A binder for this site must deal with two kinds of chemistry at once. The target, a DUF3617 family protein from Pseudomonadota, presents strands on which acidic side chains lie among nonpolar ones. Covering nonpolar surface is usually favorable, but covering a carboxylate costs it water that polar partners must replace. The structures and binding effects described here are inferred by computation, not observed in experiments.

Target sequence: MLRSAVLAAGLCLISTAGYCADEKTSGAFVGEGIYSPTTGCKKLKDIESGKATPNIATYPLMLTQEGTRSWEGGCKFESIRETSANTFETKMQCSEGAEEYEETVTFTRLDADRIKVASDGEALVYERCKGLKGTVE

The starting binder, a 117-residue nanobody: QVQLVESGGGLVQPGGSLRLSCAASRSLTFGYESGWYRQAPGKERESVASHLYGGRTNYADSVKGRFTISRDNAKNTVYLQMNSLKPEDTAVYYCTTYNLMFERESWGQGTQVTVSS

This is the structural model for those sequences.
Amino acid sequence: MLRSAVLAAGLCLISTAGYCADEKTSGAFVGEGIYSPTTGCKKLKDIESGKATPNIATYPLMLTQEGTRSWEGGCKFESIRETSANTFETKMQCSEGAEEYEETVTFTRLDADRIKVASDGEALVYERCKGLKGTVE
Amino acid sequence: QVQLVESGGGLVQPGGSLRLSCAASRSLTFGYESGWYRQAPGKERESVASHLYGGRTNYADSVKGRFTISRDNAKNTVYLQMNSLKPEDTAVYYCTTYNLMFERESWGQGTQVTVSS
């Protein structure tokens, strides 16, 4: 209630085209689904099937159009710029516990199911998780 | 890959205190978990303290209440404050990190802590 209404309607309620004071930047380049490092997709399947209970050790890092998410933190897209074909330099607003900070992360779509994620000289390919029921939040 | 350099070890009397520092070559804010391990002569390496993603901390039972892990993100540094030191705390202490986003583990070269009267 207050969380979404105040932020969205602060001085601009709606998540519509263009920037508004409270509007989130969408990561449409990610496409549908959940992307995760290789171990992450198995973790999601284990939780959905009941083989694992969600907690800090079992909950994966996920990438979606909304940004990244883990058990106790995540990042949302603040700005997105396509710097070359299928490569997106992003600024992300991140939280981890009580701390908030900004990260620069580069995403490169390799094909329909793979996105390379890179920052500060590190990189890893995330894969779209297949066969999910969509019951994990 | 992140480089980790420990400092602050040394010789201290029982009941004393030391503060270990672990300087990282890059930011440890996004996706990093950090920790301290120790290895005493003839023993296996053991976890001492962890600073988990999301800000939670864990400690080995043998050091709870005496040791505190912390992180200064502005300085890319992880600390281990060690109080009420005992001879059994004598070991080489290693700083470690794990990055969830890139699935990458890094270790420092270690710093010696000796607790002796």

Both chains are numbered sequentially, without an antibody numbering scheme. Each mutant is made from and compared with the current lead, initially the starting binder. All swaps are in the binder.

## Y53L, M101Q and R104Q

In CDR2, Y53 hydrogen-bonds to target S70 and lies against target G73 and E96. In CDR3, M101 touches target L61 and V117, and R104 forms a salt bridge with target E122. The form carrying Y53L, M101Q and R104Q is predicted to grip the target far less tightly. It has no reliable modelled placement, so no swap can be singled out, and none is kept.

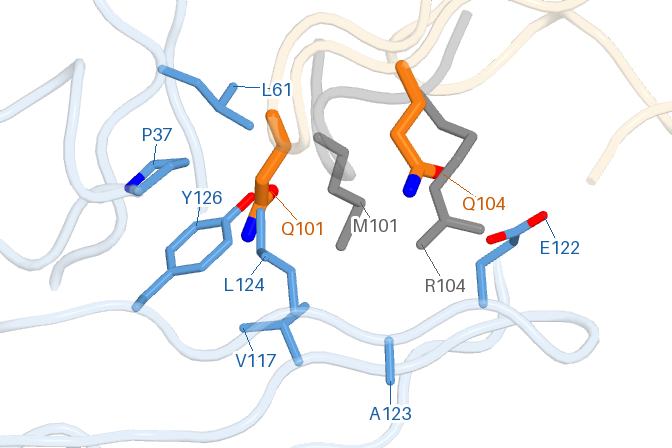
M101Q and R104Q, overlaid on the earlier pose near target L61, V117 and E122, with old side chains gray, new ones orange and target residues blue. The close-ups each come from a single predicted structure, whose polar contacts are dashed; the text follows the consensus of the predictions, so the two can differ.

## G55F

G55, in CDR2, makes no lasting contact with the target. For the G55F variant, the interface is computed to bind far worse, and its geometry is uncertain. Contacts cannot explain this, but the loop may need glycine's flexibility or lack room for a ring.

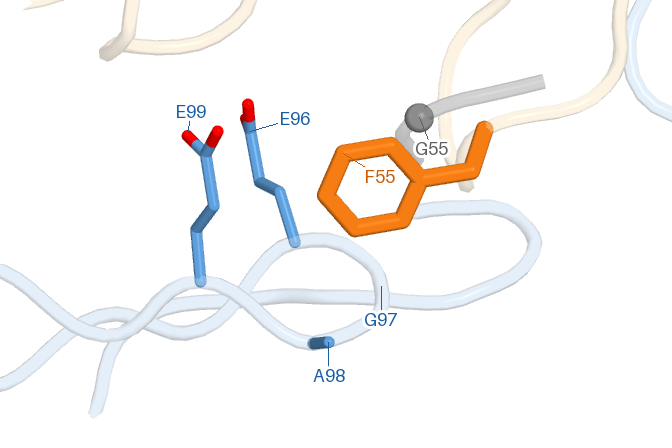
G55F beside target E96, G97, A98 and E99.

## F102Q

The CDR3 residue F102 rests on target V117, A118, S119, E122 and A123. With F102Q, the modelled complex seems far more loosely bound, and no dependable pose emerges. A polar amide is probably a poor substitute for a broad nonpolar ring here.

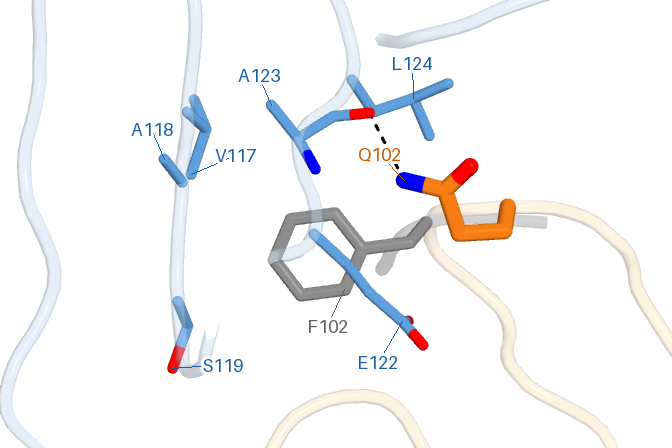
F102Q with target V117, A118, S119, E122 and A123.

## F30G

In CDR1, F30 presses against target C75, C94 and E103. The F30G variant gains predicted affinity and becomes the current lead. Glycine only grazes target E99 and Y101. Binder R26 gains a salt bridge to target E103, while binder T29 loses its hydrogen bond to that glutamate and its packing on target Y101, and binder Y53 releases target S70. Removing the ring may let the loop settle with less strain.

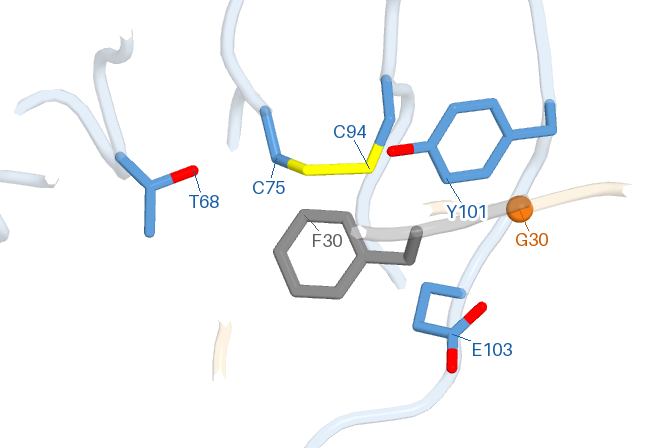
F30G near target C75, C94, Y101 and E103.

## F102E

F102E puts a carboxylate in place of the ring covering target V117 through S119, E122 and A123. This form is expected to grip the target far less tightly, and it cannot be placed with certainty. As with glutamine, nonpolar cover is probably lost, and repulsion from target E122 may add to the cost.

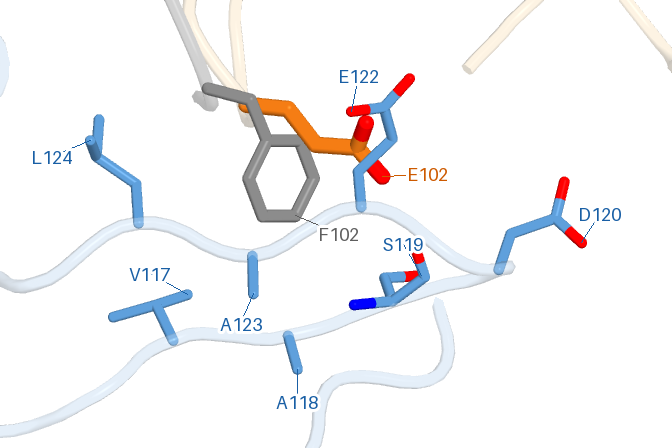
F102E, overlaid on the earlier pose, near target V117, D120 and E122.

## Y53R

In the current lead, binder Y53 leans on target E96. For the Y53R variant, the interface is predicted to bind better, and the swap is carried forward. Arginine keeps that contact and adds a salt bridge to the same glutamate, although binder R26 loses its bridge to target E103. Pairing the acid with a positive charge is the likely benefit.

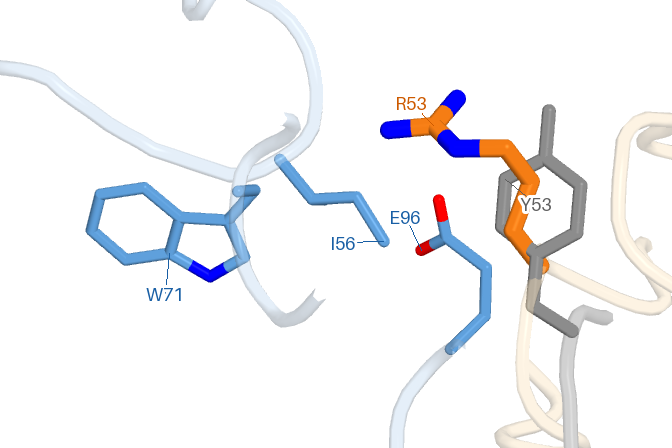
Y53R with target I56, W71 and E96.

## N58E

N58, in CDR2, has no persistent partner on the target. With N58E, the modelled complex seems about as tightly bound, and the lead stands. Glutamate finds no partner either, so the charge probably stays in solvent.

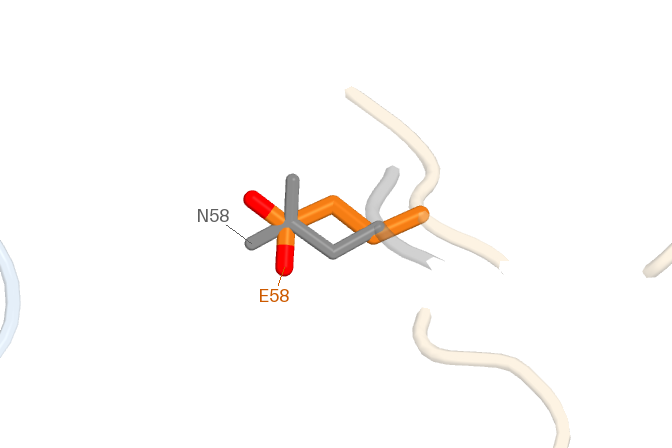
N58E, with no target residue close enough to be drawn.

## L52Y

The CDR2 residue L52 touches target I56. The L52Y variant roughly keeps its predicted affinity and is not adopted. Tyrosine meets the same isoleucine, apparently doing much the same job in this setting.

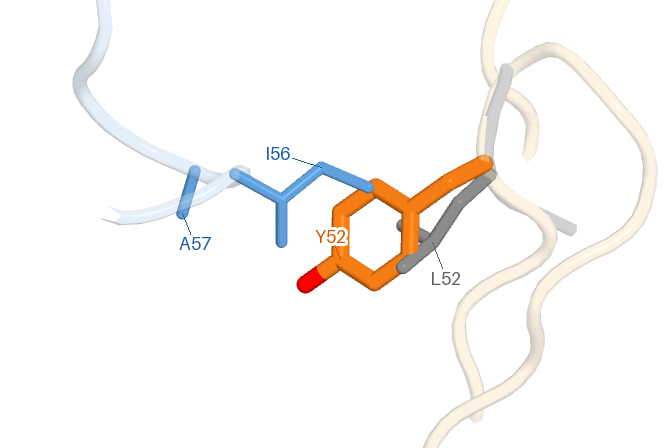
L52Y beside target I56 and A57.

## E103Y

Binder E103, in CDR3, lies against target P37 and L124. The E103Y form is computed to grip the target less tightly. Tyrosine reaches target P37, T38 and L61, hydrogen-bonding to the L61 backbone, and binder R26 regains its bridge to target E103. However, binder L52, L100 and M101 lose contact with target I56, L61 and V117, respectively. The ring seems to win its place at the expense of existing nonpolar packing.

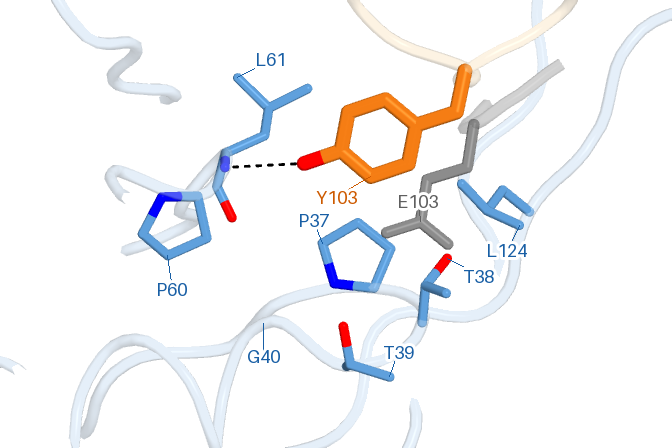
E103Y among target P37, T38, L61 and L124.

## E33K

E33, in CDR1, just brushes target I56. For the E33K variant, the interface is expected to bind worse. Lysine makes no stable contact, and binder L52 slips off target I56. Adding positive charge evidently need not help on an acidic surface, perhaps because this lysine finds no carboxylate.

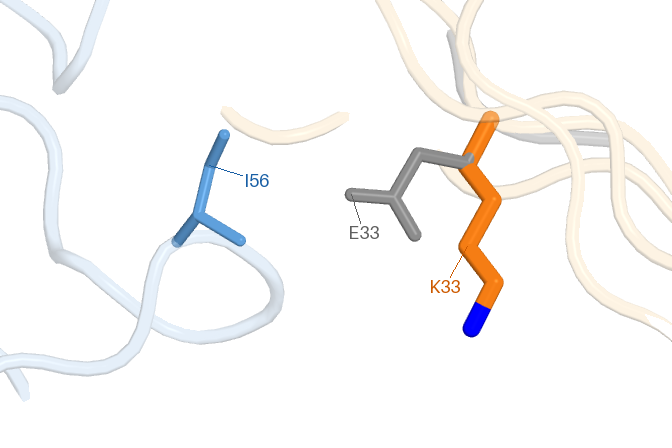
E33K near target I56.

## G30L

Binder G30 only skims target E96, E99 and Y101. With G30L, the modelled complex seems more loosely bound. Leucine contacts target E103 and forms a backbone hydrogen bond to it. Like the original phenylalanine, it may hold the loop in a less favorable position than glycine allows.

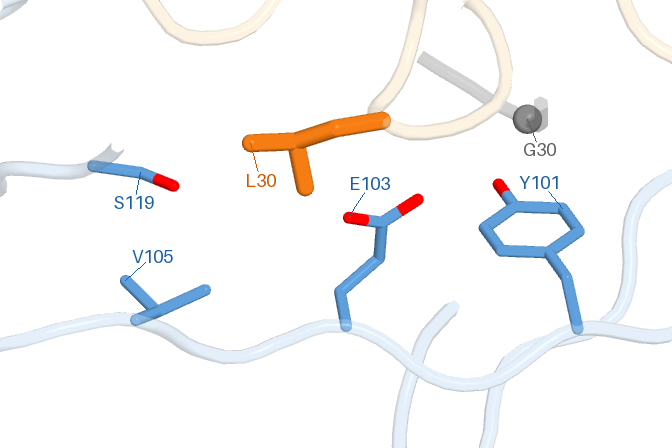
G30L near target Y101, E103 and V105, with the old binder overlaid on the new pose.

## L52Y, R56S and R104T

Binder L52 touches target I56, while binder R56 and R104 form salt bridges with target E72 and E122, respectively. The variant combining L52Y, R56S and R104T roughly keeps its predicted affinity, leaving the lead unchanged. Tyrosine spans target I56 and A57, threonine hydrogen-bonds to target E122, and serine only grazes target I56 and E72. Both bridges disappear, as does a backbone hydrogen bond between binder Q1 and target E122. Gains and losses may cancel.

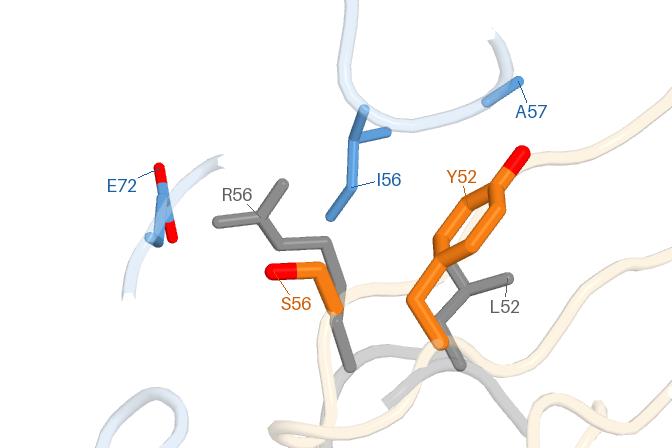
L52Y and R56S with target I56, A57 and E72.

## G30W

G30W replaces the glycine hovering by target E96, E99 and Y101 with the largest side chain. This form is predicted to grip the target far less tightly. Tryptophan nevertheless contacts target L61, G74, C75, E96 and Y101, with hydrogen bonds to the last two. Binder R56 picks up target I56 as binder L52 loses it. Phenylalanine, leucine and tryptophan all trail glycine, suggesting that bulk here costs more than its contacts repay.

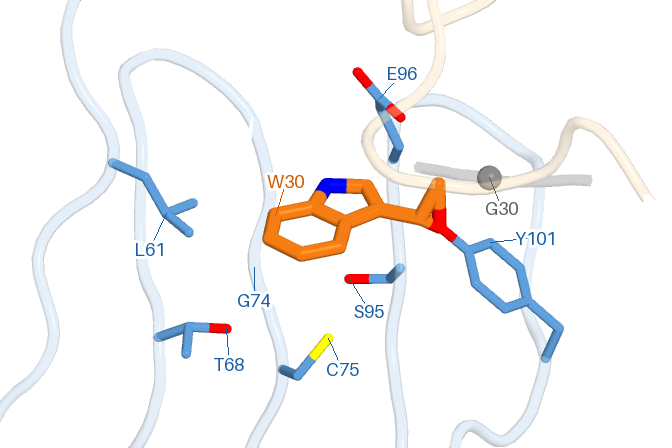
G30W among target L61, G74, C75, E96 and Y101.

## G31I, L52Y and R104T

In CDR1, G31 lightly touches target Y101. Binder L52 meets target I56, and binder R104 pairs with target E122. For the variant with G31I, L52Y and R104T, the interface is computed to bind better, and all three swaps enter the current lead.

Isoleucine has no steady partner, tyrosine covers target I56 and A57, and threonine hydrogen-bonds to target E122, which binder Q1 releases. Binder Y32 gains a hydrogen bond to the backbone of target I56, and binder R53 now lies on and hydrogen-bonds to target Y101. The loops may be better organized. Relative to the earlier mutant containing L52Y and R104T, this one both adds I31 and retains R56, so the credit cannot be assigned.

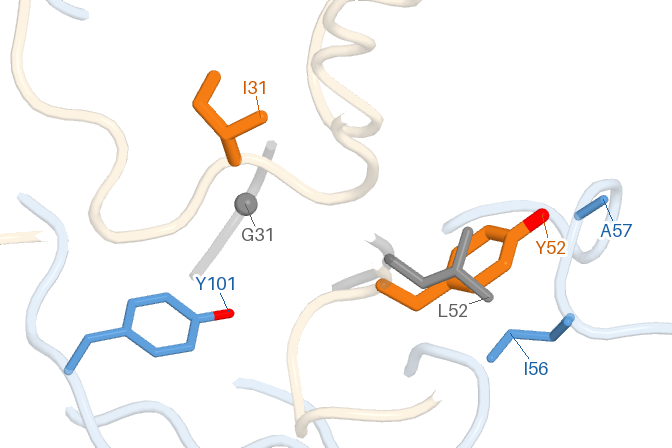
L52Y and G31I near target I56, A57 and Y101.

## R26W, R56G and F102L

In CDR1, R26 hydrogen-bonds to the backbone of target D120. Binder R56 bridges to target E72, and binder F102 covers the patch around target V117. With R26W, R56G and F102L, the modelled complex seems more loosely bound. Tryptophan finds no regular partner, glycine gives up the bridge, and leucine keeps the patch except for target A118. Binder T29 and T104 also lose hold of target Y101 and E122, respectively. Any of these losses could contribute.

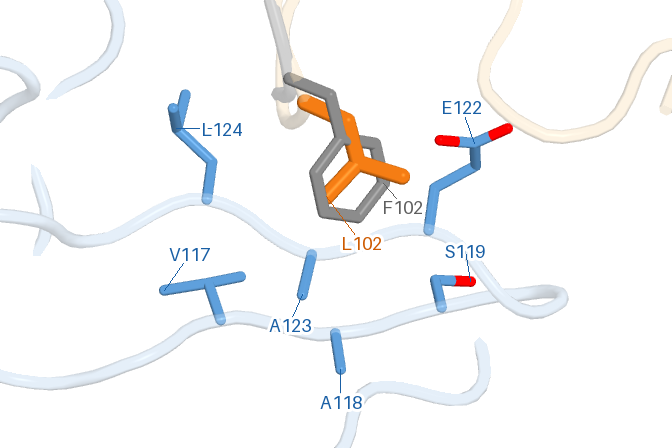
F102L with target V117, A118, S119, E122 and A123.

## Y52L

Binder Y52 now lies across target I56 and A57. The Y52L variant suffers a large loss of predicted affinity. Leucine has no sustained contact, binder T29 and R53 lose their packing and hydrogen bond, respectively, with target Y101, and binder Y32 loses its bond to target I56. New hydrogen bonds, from binder G30 to target E99 and binder R53 to the target I56 backbone, do not compensate. Tyrosine made little difference on its own earlier, so its value appears to depend on the accompanying swaps.

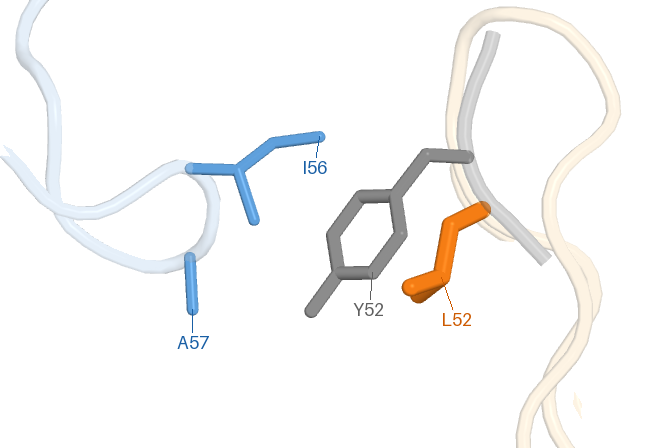
Y52L beside target I56 and A57.

## G54A, L100F and F102Y

The backbone of G54, in CDR2, hydrogen-bonds to target E99. In CDR3, L100 touches target L61 and F102 covers the target V117 patch. The form with G54A, L100F and F102Y is expected to grip the target less tightly. Both new rings retain the old contacts, but alanine loses the hydrogen bond, and binder Y32 and Y52 let go of target I56. Gains elsewhere, including a bridge from binder R26 to target D120, fall short. A disturbed CDR2 is plausible, though no swap is isolated.

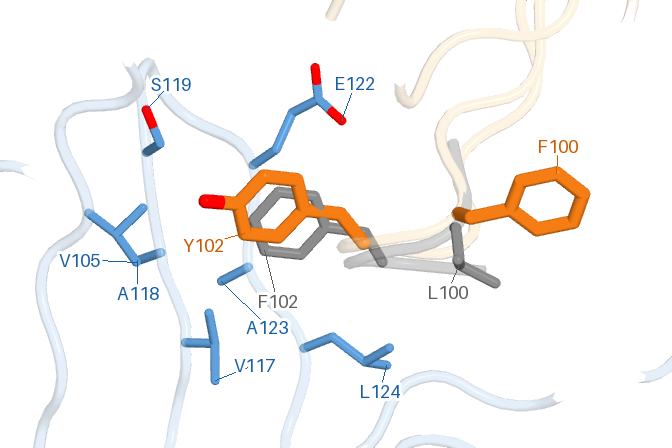
F102Y and L100F near target V105, V117, E122 and L124.

## R53W

Binder R53 forms a salt bridge with target E96 and a hydrogen bond with target Y101, lying against both. For the R53W variant, the interface is predicted to bind far worse. Tryptophan keeps only the packing on target E96, while binder Y52, G54 and R56 lose contacts with target A57, E99 and I56, respectively. Like tyrosine, it cannot match the acid's charge, and its bulk may displace the loop.

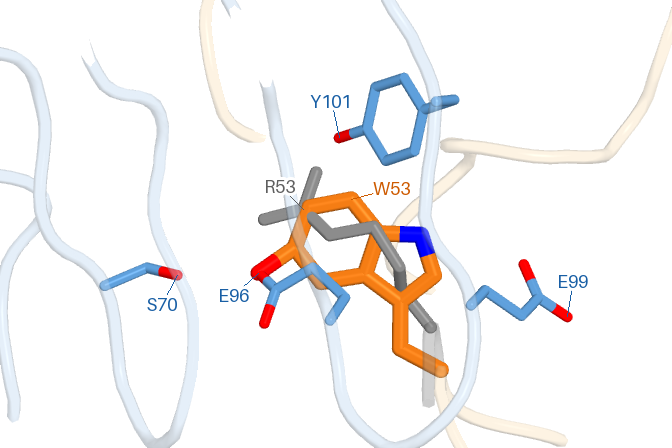
R53W with target S70, E96, E99 and Y101.

## What the target asks of a binder

The best design overall carries F30G, G31I, L52Y, Y53R and R104T. It is predicted to bind far better than the starting nanobody, with a confidently modelled interface.

Final sequence: QVQLVESGGGLVQPGGSLRLSCAASRSLTGIYESGWYRQAPGKERESVASHYRGGRTNYADSVKGRFTISRDNAKNTVYLQMNSLKPEDTAVYYCTTYNLMFETESWGQGTQVTVSS

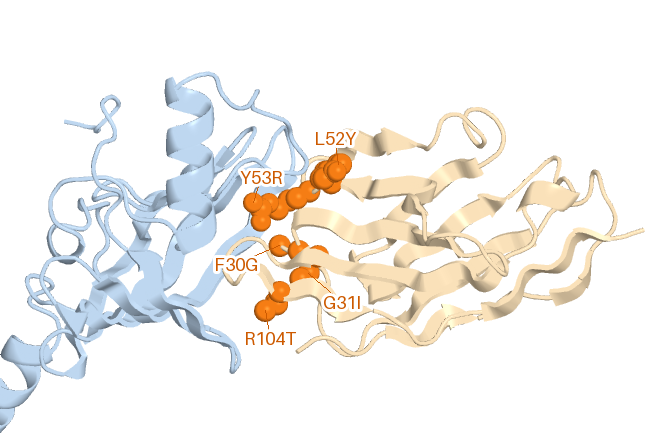
The final complex, with the target pale blue, the binder pale orange and side chains that differ from the start as orange spheres.

In CDR3, the predictions favor a nonpolar ring at binder position 102, over target V117 through A123, with phenylalanine the best supported. Binder L100 and M101 extend the nonpolar cover to target L61 and V105. Binder position 103 prefers glutamate to tyrosine, and threonine at 104 can hydrogen-bond to target E122.

In CDR2, they favor arginine at binder position 53, engaging target E96 and Y101, and tyrosine at 52, on target I56 and A57, once I31 and T104 are present. Binder R56 and R71 pair with target E72 and E99, though neither is tested alone. In CDR1, they favor glycine at position 30.

The changes to avoid, by these predictions, are glutamine or glutamate at binder position 102, bulk at 30 or 55, tryptophan at 53, and the unpartnered lysine at 33. Extra contacts appear worthwhile only when the surrounding loops can accommodate them.